# Fitting an antibody to a DUF6916 protein

How does one binder satisfy both a greasy patch and a pair of opposite charges? That is the problem at this site on a DUF6916 domain-containing protein from Pseudomonadota. Valines and a tyrosine offer nonpolar surface, while a nearby loop carries an aspartate directly beside an arginine, so a charge that attracts one may repel the other.

Target sequence: MSEQAAPSSLYMLRADHFRDKVGHPFQLETMGGALPLTLVEVHEGEAPLFSGSERRPFRLTFLGPPGVLPTACHLMMNLRHATLGLIEGVFIGPNVGDVGRYHDRPAQLWSATFT

Starting antibody Fv: VH: EVQLVESGGGLVQPGGSLRLSCAASGFSFHLFGMNWVRQAPGKGLEWVGQIRPKSGNYTTHYAESVKGRFTISRDDSKNSLYLQMNSLKTEDTAVYYCARSSLPDDSLPYWGQGTTVTVSS VL: DIVMTQTPLSLSVTPGQPASISCKSSQSLLDSDGKNRLNWVLQKPGQSPQRLIYEASNRSSGVPDRFSGSGSGTDFTLKISRVEAEDVGVYYCMQDLSLPTFGQGTKLEIK

Here is the predicted structure of the unmutated complex.
Amino acid sequence: MSEQAAPSSLYMLRADHFRDKVGHPFQLETMGGALPLTLVEVHEGEAPLFSGSERRPFRLTFLGPPGVLPTACHLMMNLRHATLGLIEGVFIGPNVGDVGRYHDRPAQLWSATFT
Amino acid sequence: EVQLVESGGGLVQPGGSLRLSCAASGFSFHLFGMNWVRQAPGKGLEWVGQIRPKSGNYTTHYAESVKGRFTISRDDSKNSLYLQMNSLKTEDTAVYYCARSSLPDDSLPYWGQGTTVTVSS
Amino acid sequence: DIVMTQTPLSLSVTPGQPASISCKSSQSLLDSDGKNRLNWVLQKPGQSPQRLIYEASNRSSGVPDRFSGSGSGTDFTLKISRVEAEDVGVYYCMQDLSLPTFGQGTKLEIK
């Protein structure tokens, strides 16, 4: 059994924690059960000019199964990864985008935002 | 649109060497395993080998017929796949295709147009 | 290596008639996720190969519904319900359960 990181670890996460996880499976915990996702892109933005934030914002793009969505919008949900463990309270939701850039069959993109 | 364009084919003598390239565009190259498949004149398709993406530690695999003579490499910064062919034999004469694996399997949804290698005295 | 055996190796069909191609593998292609790792690939004259079917029965994007794949384990079939002139070429089965291997190919011609 792996020891789970505390909720405070969310604000410690940086884009670099995920760059070597591109292509890796994740699990999204939804109200309808666990949803398998694959991380396909990490995009890091610029630090806000007038923010007190010490973190550059970043966005994760995931590839998930096609079909009926458990949600139509971003919600705070938990992600799980084999080495990163449980990441609680991630702001994540379905995304519209070019699936063909990442896949060759029906799929749904998901976006997770870290500000 | 997904595109794969092979180059570097040509005429070479037995025992010689040749390096093929495959330029990829229209997809996130670094996510996918890449394959080489060949077709001798008038014959069927023969898988030559593959290289896994970074998430698969760039592991390579080869058909027994080319093991030890061929080396597959990739450069994700250039969206390019390579095949280094050494100690060429006449039976290596073929059209060489690059083909992209799927996620997460080795189904081959996209193929290039091929480049011709002729090994002849 | 998993050996893939196709029958027939050549097929001549009257336009509008059905065609059927068999592929047998030397071991089961059923994966732990319940999917059969069997593909059908078509090479039209003078063209590069193109995938028609993945996971035994799923058509690739743009493949007409007159093409259908079926089978499980070691025995697989590609059917064309009504052969058209553009269907001429060589059909290969290919497994991707392990390192990919191809069948010998089946040449489809119009009578």

All structures and binding effects described here are computed predictions, not laboratory measurements. Antibody residues carry H: for the heavy chain or L: for the light, and are numbered sequentially along each chain. Residues without a prefix belong to the target, so H103 is a target histidine.

At the start, H:L31 lies against V22, V40 and Y102, and H:S102 hydrogen-bonds to D104 and R105. Salt bridges link H:R100 and L:R51 to D104, and H:D105 and L:E55 to R105. Each trial modifies the baseline, meaning the best design so far, and is compared with it.

1. Q: What does H:H30R do in CDR-H1? A: Predicted binding is improved, and the substitution joins the baseline. The histidine only grazes V22 and V40, whereas the arginine rests against V22. No salt bridge appears, so the benefit plausibly comes from the long, flexible stem of arginine reaching nonpolar surface.

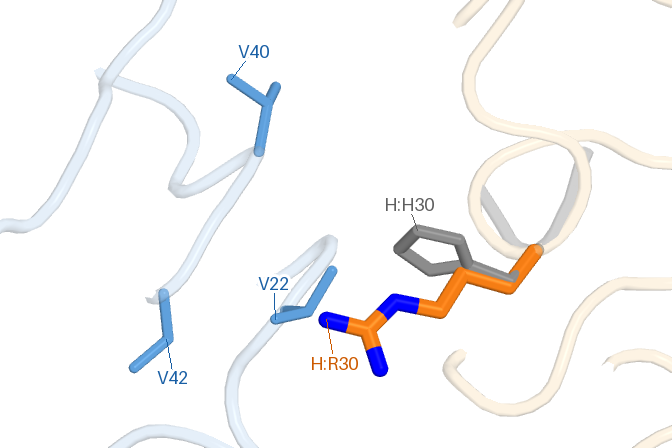
H:H30R near V22, V40 and V42, with the old side chain gray, the new one orange and target residues blue. In every panel, a dashed line is a polar contact in that particular model; a bond that most other predictions lack is treated as absent in the text.

2. Q: How does H:L103P/L:S98T, which alters both CDR3 loops, fare? A: It brings a large predicted loss and is dropped. In the baseline, H:L103 brushes Y102, H103 and D104, while L:S98 has no consistent target contact. The variant cannot be placed reliably on the target. Proline restricts the backbone and removes its amide hydrogen, which could upset neighboring H:S102, but the effects of the two substitutions cannot be separated.

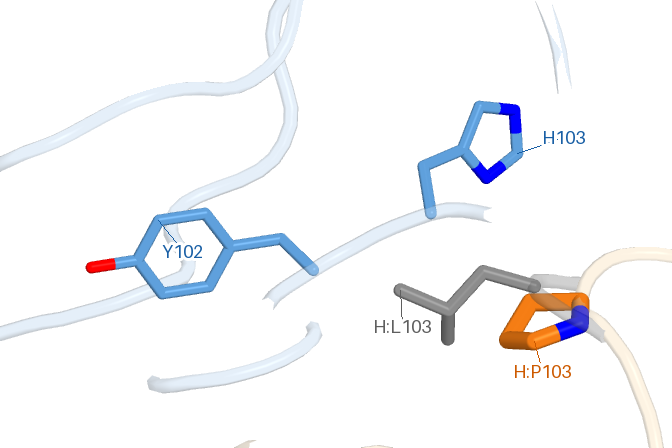
H:L103P beside target residues Y102 and H103.

3. Q: What about H:L103S on its own? A: This is expected to be a weaker binder, so leucine stays. In place of leucine's glancing contacts, serine packs against H103 and hydrogen-bonds to it, and backbone hydrogen bonds form with D104. These added contacts do not explain the loss. One possibility is that they fail to repay the cost of stripping water from polar groups.

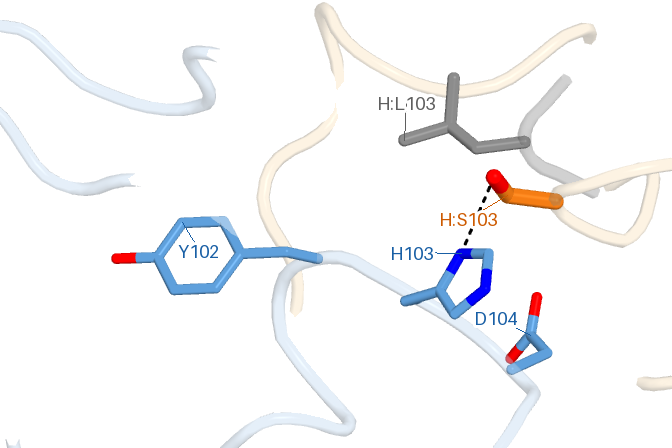
H:L103S with target residues Y102, H103 and D104.

4. Q: What follows from H:L108I/L:N58Y, in CDR-H3 and CDR-L2? A: The pair is predicted to destabilize the complex and is set aside. Neither position holds a steady contact with the target before or after, so the contacts offer no explanation. An indirect effect on loop shape is conceivable from either substitution.

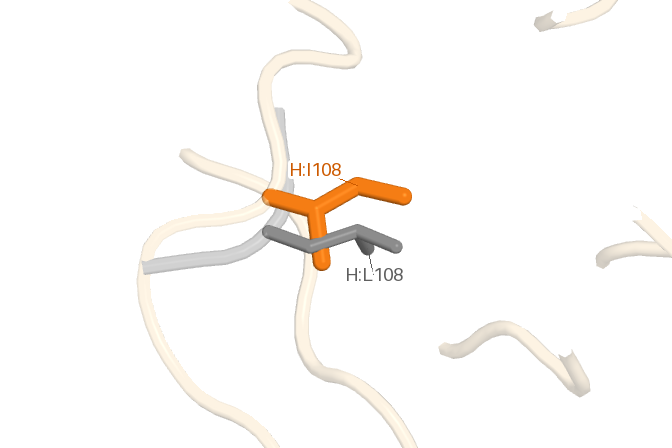
H:L108I, with no target residue near enough to draw.

5. Q: How does H:L31I, a change of branching in CDR-H1, play out? A: Predicted binding is essentially unchanged, and the baseline keeps leucine. Isoleucine still meets V40 and Y102 but gives up the contact with V22. This nonpolar patch seems to accept either shape of hydrocarbon side chain.

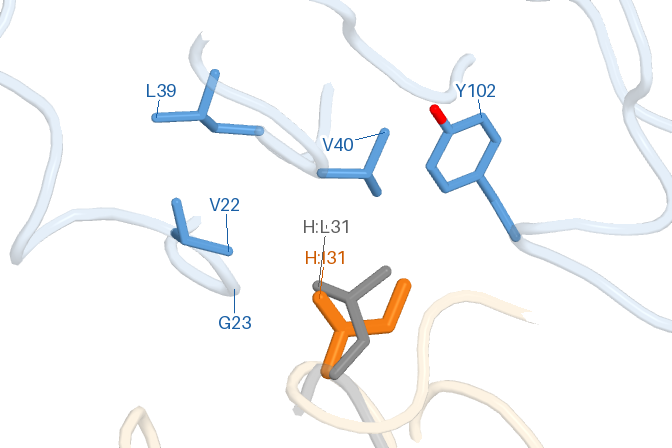
H:L31I among target residues V22, G23, L39, V40 and Y102.

6. Q: What happens with H:S55A/H:P104Y, in CDR-H2 and CDR-H3? A: The result is a predicted gain, and both substitutions are carried forward. Alanine sits against G23, as serine does. Proline has no lasting target contact, but the tyrosine packs against T38 and H103 and hydrogen-bonds to T38. Elsewhere, H:S107 gains a hydrogen bond to R105. The tyrosine's reach is an appealing explanation, although this trial cannot divide the credit.

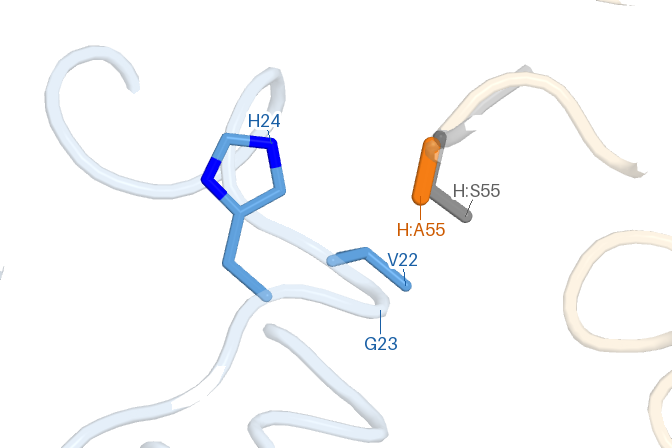
H:S55A next to target residues V22, G23 and H24.

7. Q: What is the effect of H:S102N in CDR-H3? A: Predicted binding is sharply reduced, and serine remains. Serine hydrogen-bonds to both D104 and R105, while the asparagine variant yields no trustworthy bound structure. Asparagine can also form hydrogen bonds, so its greater size and different geometry are the likely trouble.

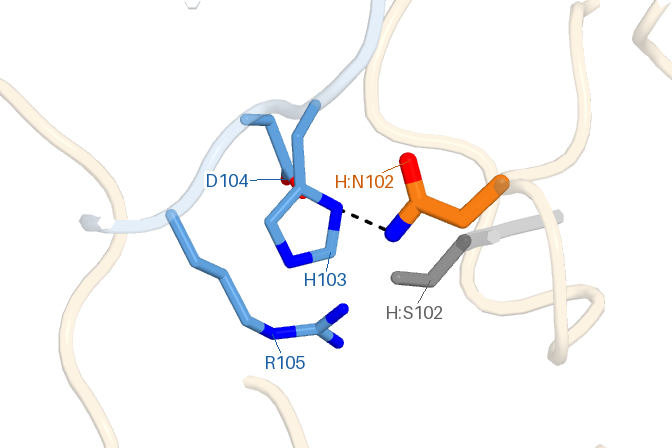
H:S102N alongside target residues H103, D104 and R105.

8. Q: How does the complex respond to H:Y104V in the same loop? A: The substitution is predicted to destabilize it severely and is not kept. Tyrosine engages T38 and H103, but with valine the antibody's placement becomes uncertain. A short, branched side chain with no hydroxyl probably cannot replace either the ring's packing or its hydrogen bond.

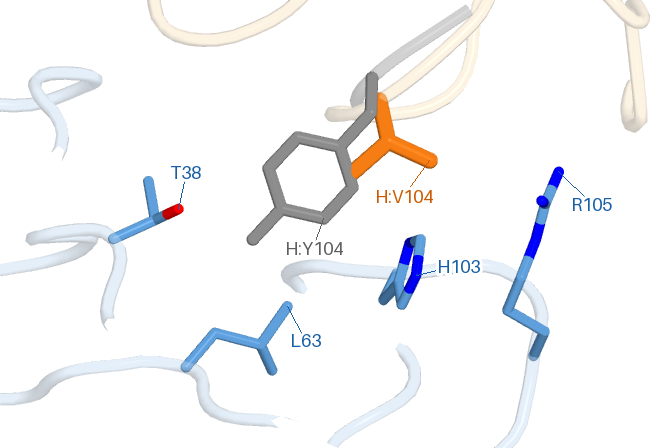
H:Y104V overlaid on the baseline pose, with target residues T38, L63, H103 and R105.

9. Q: What comes of H:L31I/H:R100N, spanning CDR-H1 and CDR-H3? A: Predicted binding stays about level, and the baseline stands. Isoleucine again keeps V40 and Y102 while losing V22. H:R100, salt-bridged to D104 in the starting design, only skims it in this baseline, and asparagine makes no steady contact. The arginine therefore seems to contribute little at this stage.

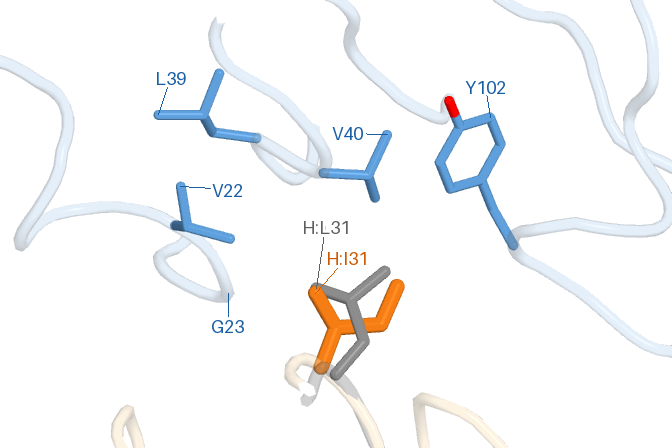
H:L31I and nearby target residues, including V22, V40 and Y102.

10. Q: And H:L31R in CDR-H1? A: This variant is expected to be a far weaker binder and is discarded. Leucine covers V22, V40 and Y102, whereas no dependable binding arrangement emerges with arginine. Since isoleucine is tolerated, the likely problem is forcing a long, charged group into a hydrophobic contact. Arginine suits the position next door, a reminder of how local these preferences are.

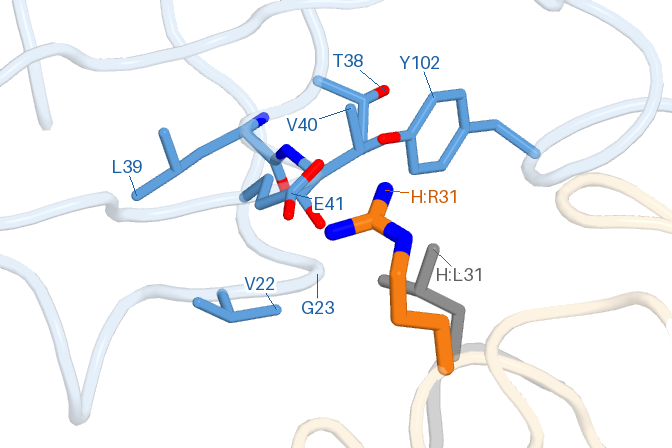
H:L31R overlaid on the baseline pose, with target residues including V22, V40, E41 and Y102.

11. Q: Where does H:Y110R/L:Y54S, in CDR-H3 and the light framework, lead? A: To a large predicted loss, so both tyrosines stay. In the baseline, H:Y110 lies against D104 and L:Y54 against R105. The variant's structure is too uncertain for its contacts to be read. Removing aromatic support around the charged pair may be responsible, but either substitution could dominate.

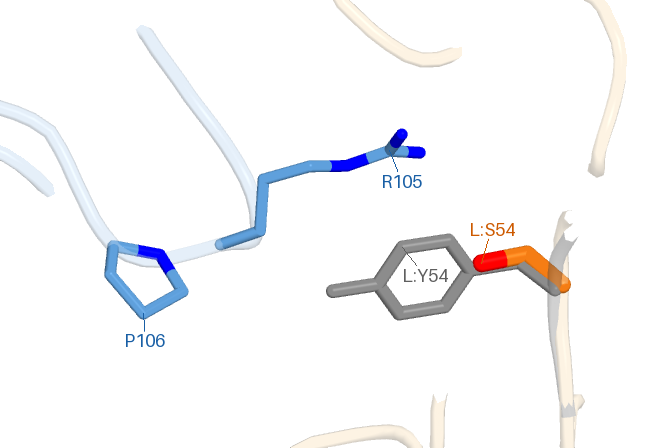
L:Y54S overlaid on the baseline pose, beside target residues R105 and P106.

12. Q: What does H:G56K do in CDR-H2? A: It is predicted to stabilize the complex and enters the baseline. Neither glycine nor lysine touches the target consistently. Elsewhere, H:S107 loses its hydrogen bond to R105, and L:R37 now sits near that same positive residue. Neither shift looks favorable, so the contacts leave this gain unexplained.

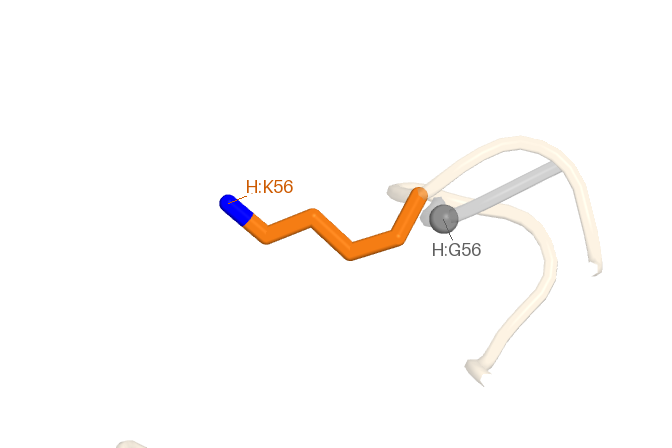
H:G56K, with no target residue within drawing range.

13. Q: How does H:Y104N in CDR-H3 compare? A: Predicted binding is reduced, and tyrosine is retained. Asparagine scarcely reaches T38, losing the hydrogen bond there and the packing against H103. Together with the valine result, this suggests that a small side chain, polar or not, cannot do the job of the larger ring.

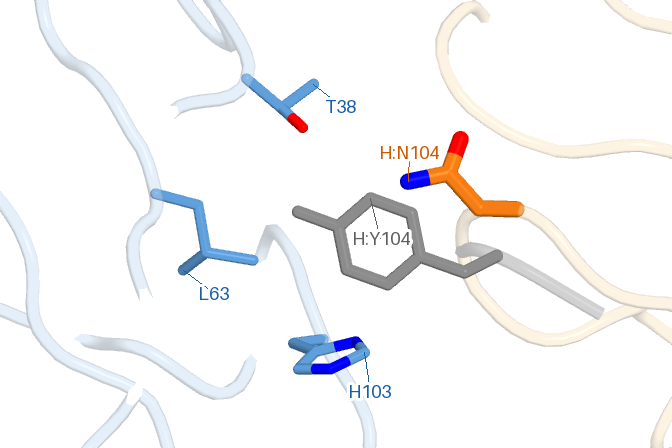
H:Y104N with target residues T38, L63 and H103.

14. Q: What is the result of L:R37K in CDR-L1? A: There is no appreciable predicted change, so the baseline keeps arginine. Arginine puts a positive charge near R105, while lysine has no persistent target contact. That apparent repulsion probably costs little, perhaps because acidic antibody residues already pair with R105.

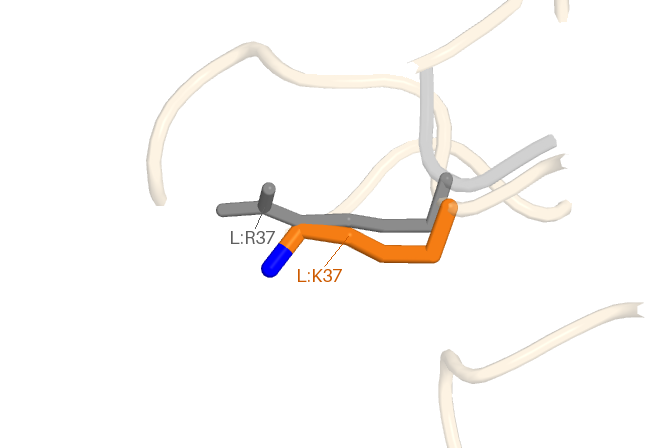
L:R37K, with no target residue close enough to show.

The best design overall carries H:H30R/H:S55A/H:G56K/H:P104Y. It is expected to be a much stronger binder than the starting antibody, and its interface is modelled with confidence.

Final sequence: VH: EVQLVESGGGLVQPGGSLRLSCAASGFSFRLFGMNWVRQAPGKGLEWVGQIRPKAKNYTTHYAESVKGRFTISRDDSKNSLYLQMNSLKTEDTAVYYCARSSLYDDSLPYWGQGTTVTVSS VL: DIVMTQTPLSLSVTPGQPASISCKSSQSLLDSDGKNRLNWVLQKPGQSPQRLIYEASNRSSGVPDRFSGSGSGTDFTLKISRVEAEDVGVYYCMQDLSLPTFGQGTKLEIK

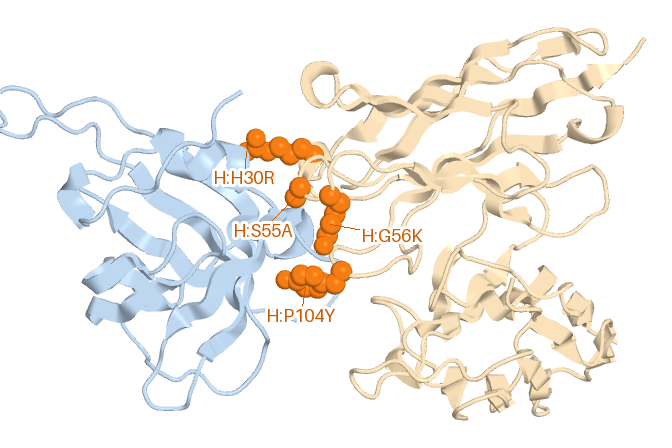
The whole final complex, with the target pale blue, the antibody pale orange and side chains that differ from the start as orange spheres.

So what does this target want? On the nonpolar patch of V22, V40 and Y102, the predictions favor an aliphatic side chain, either H:L31 or its isoleucine counterpart, with H:R30 reaching V22 alongside. H:F32 adds packing against Y102, while H:F27 and the backbone of H:S28 engage R101. Against T38 and H103, they favor the large, hydrogen-bonding ring of H:Y104, preceded by H:L103. H:K56 is favored for unclear reasons, and H:A55 is never tested alone.

At the charged pair, the preferred arrangement has the small hydroxyl side chain of H:S102 bonding to both residues. L:R51 pairs with D104, while H:D105, L:E55 and the ring of L:Y54 surround R105.

The predictions argue against putting arginine in place of H:L31, enlarging H:S102 to asparagine, trading H:L103 for serine, shrinking H:Y104, or replacing H:Y110 and L:Y54 together. They also caution against judging a substitution by its new hydrogen bonds alone.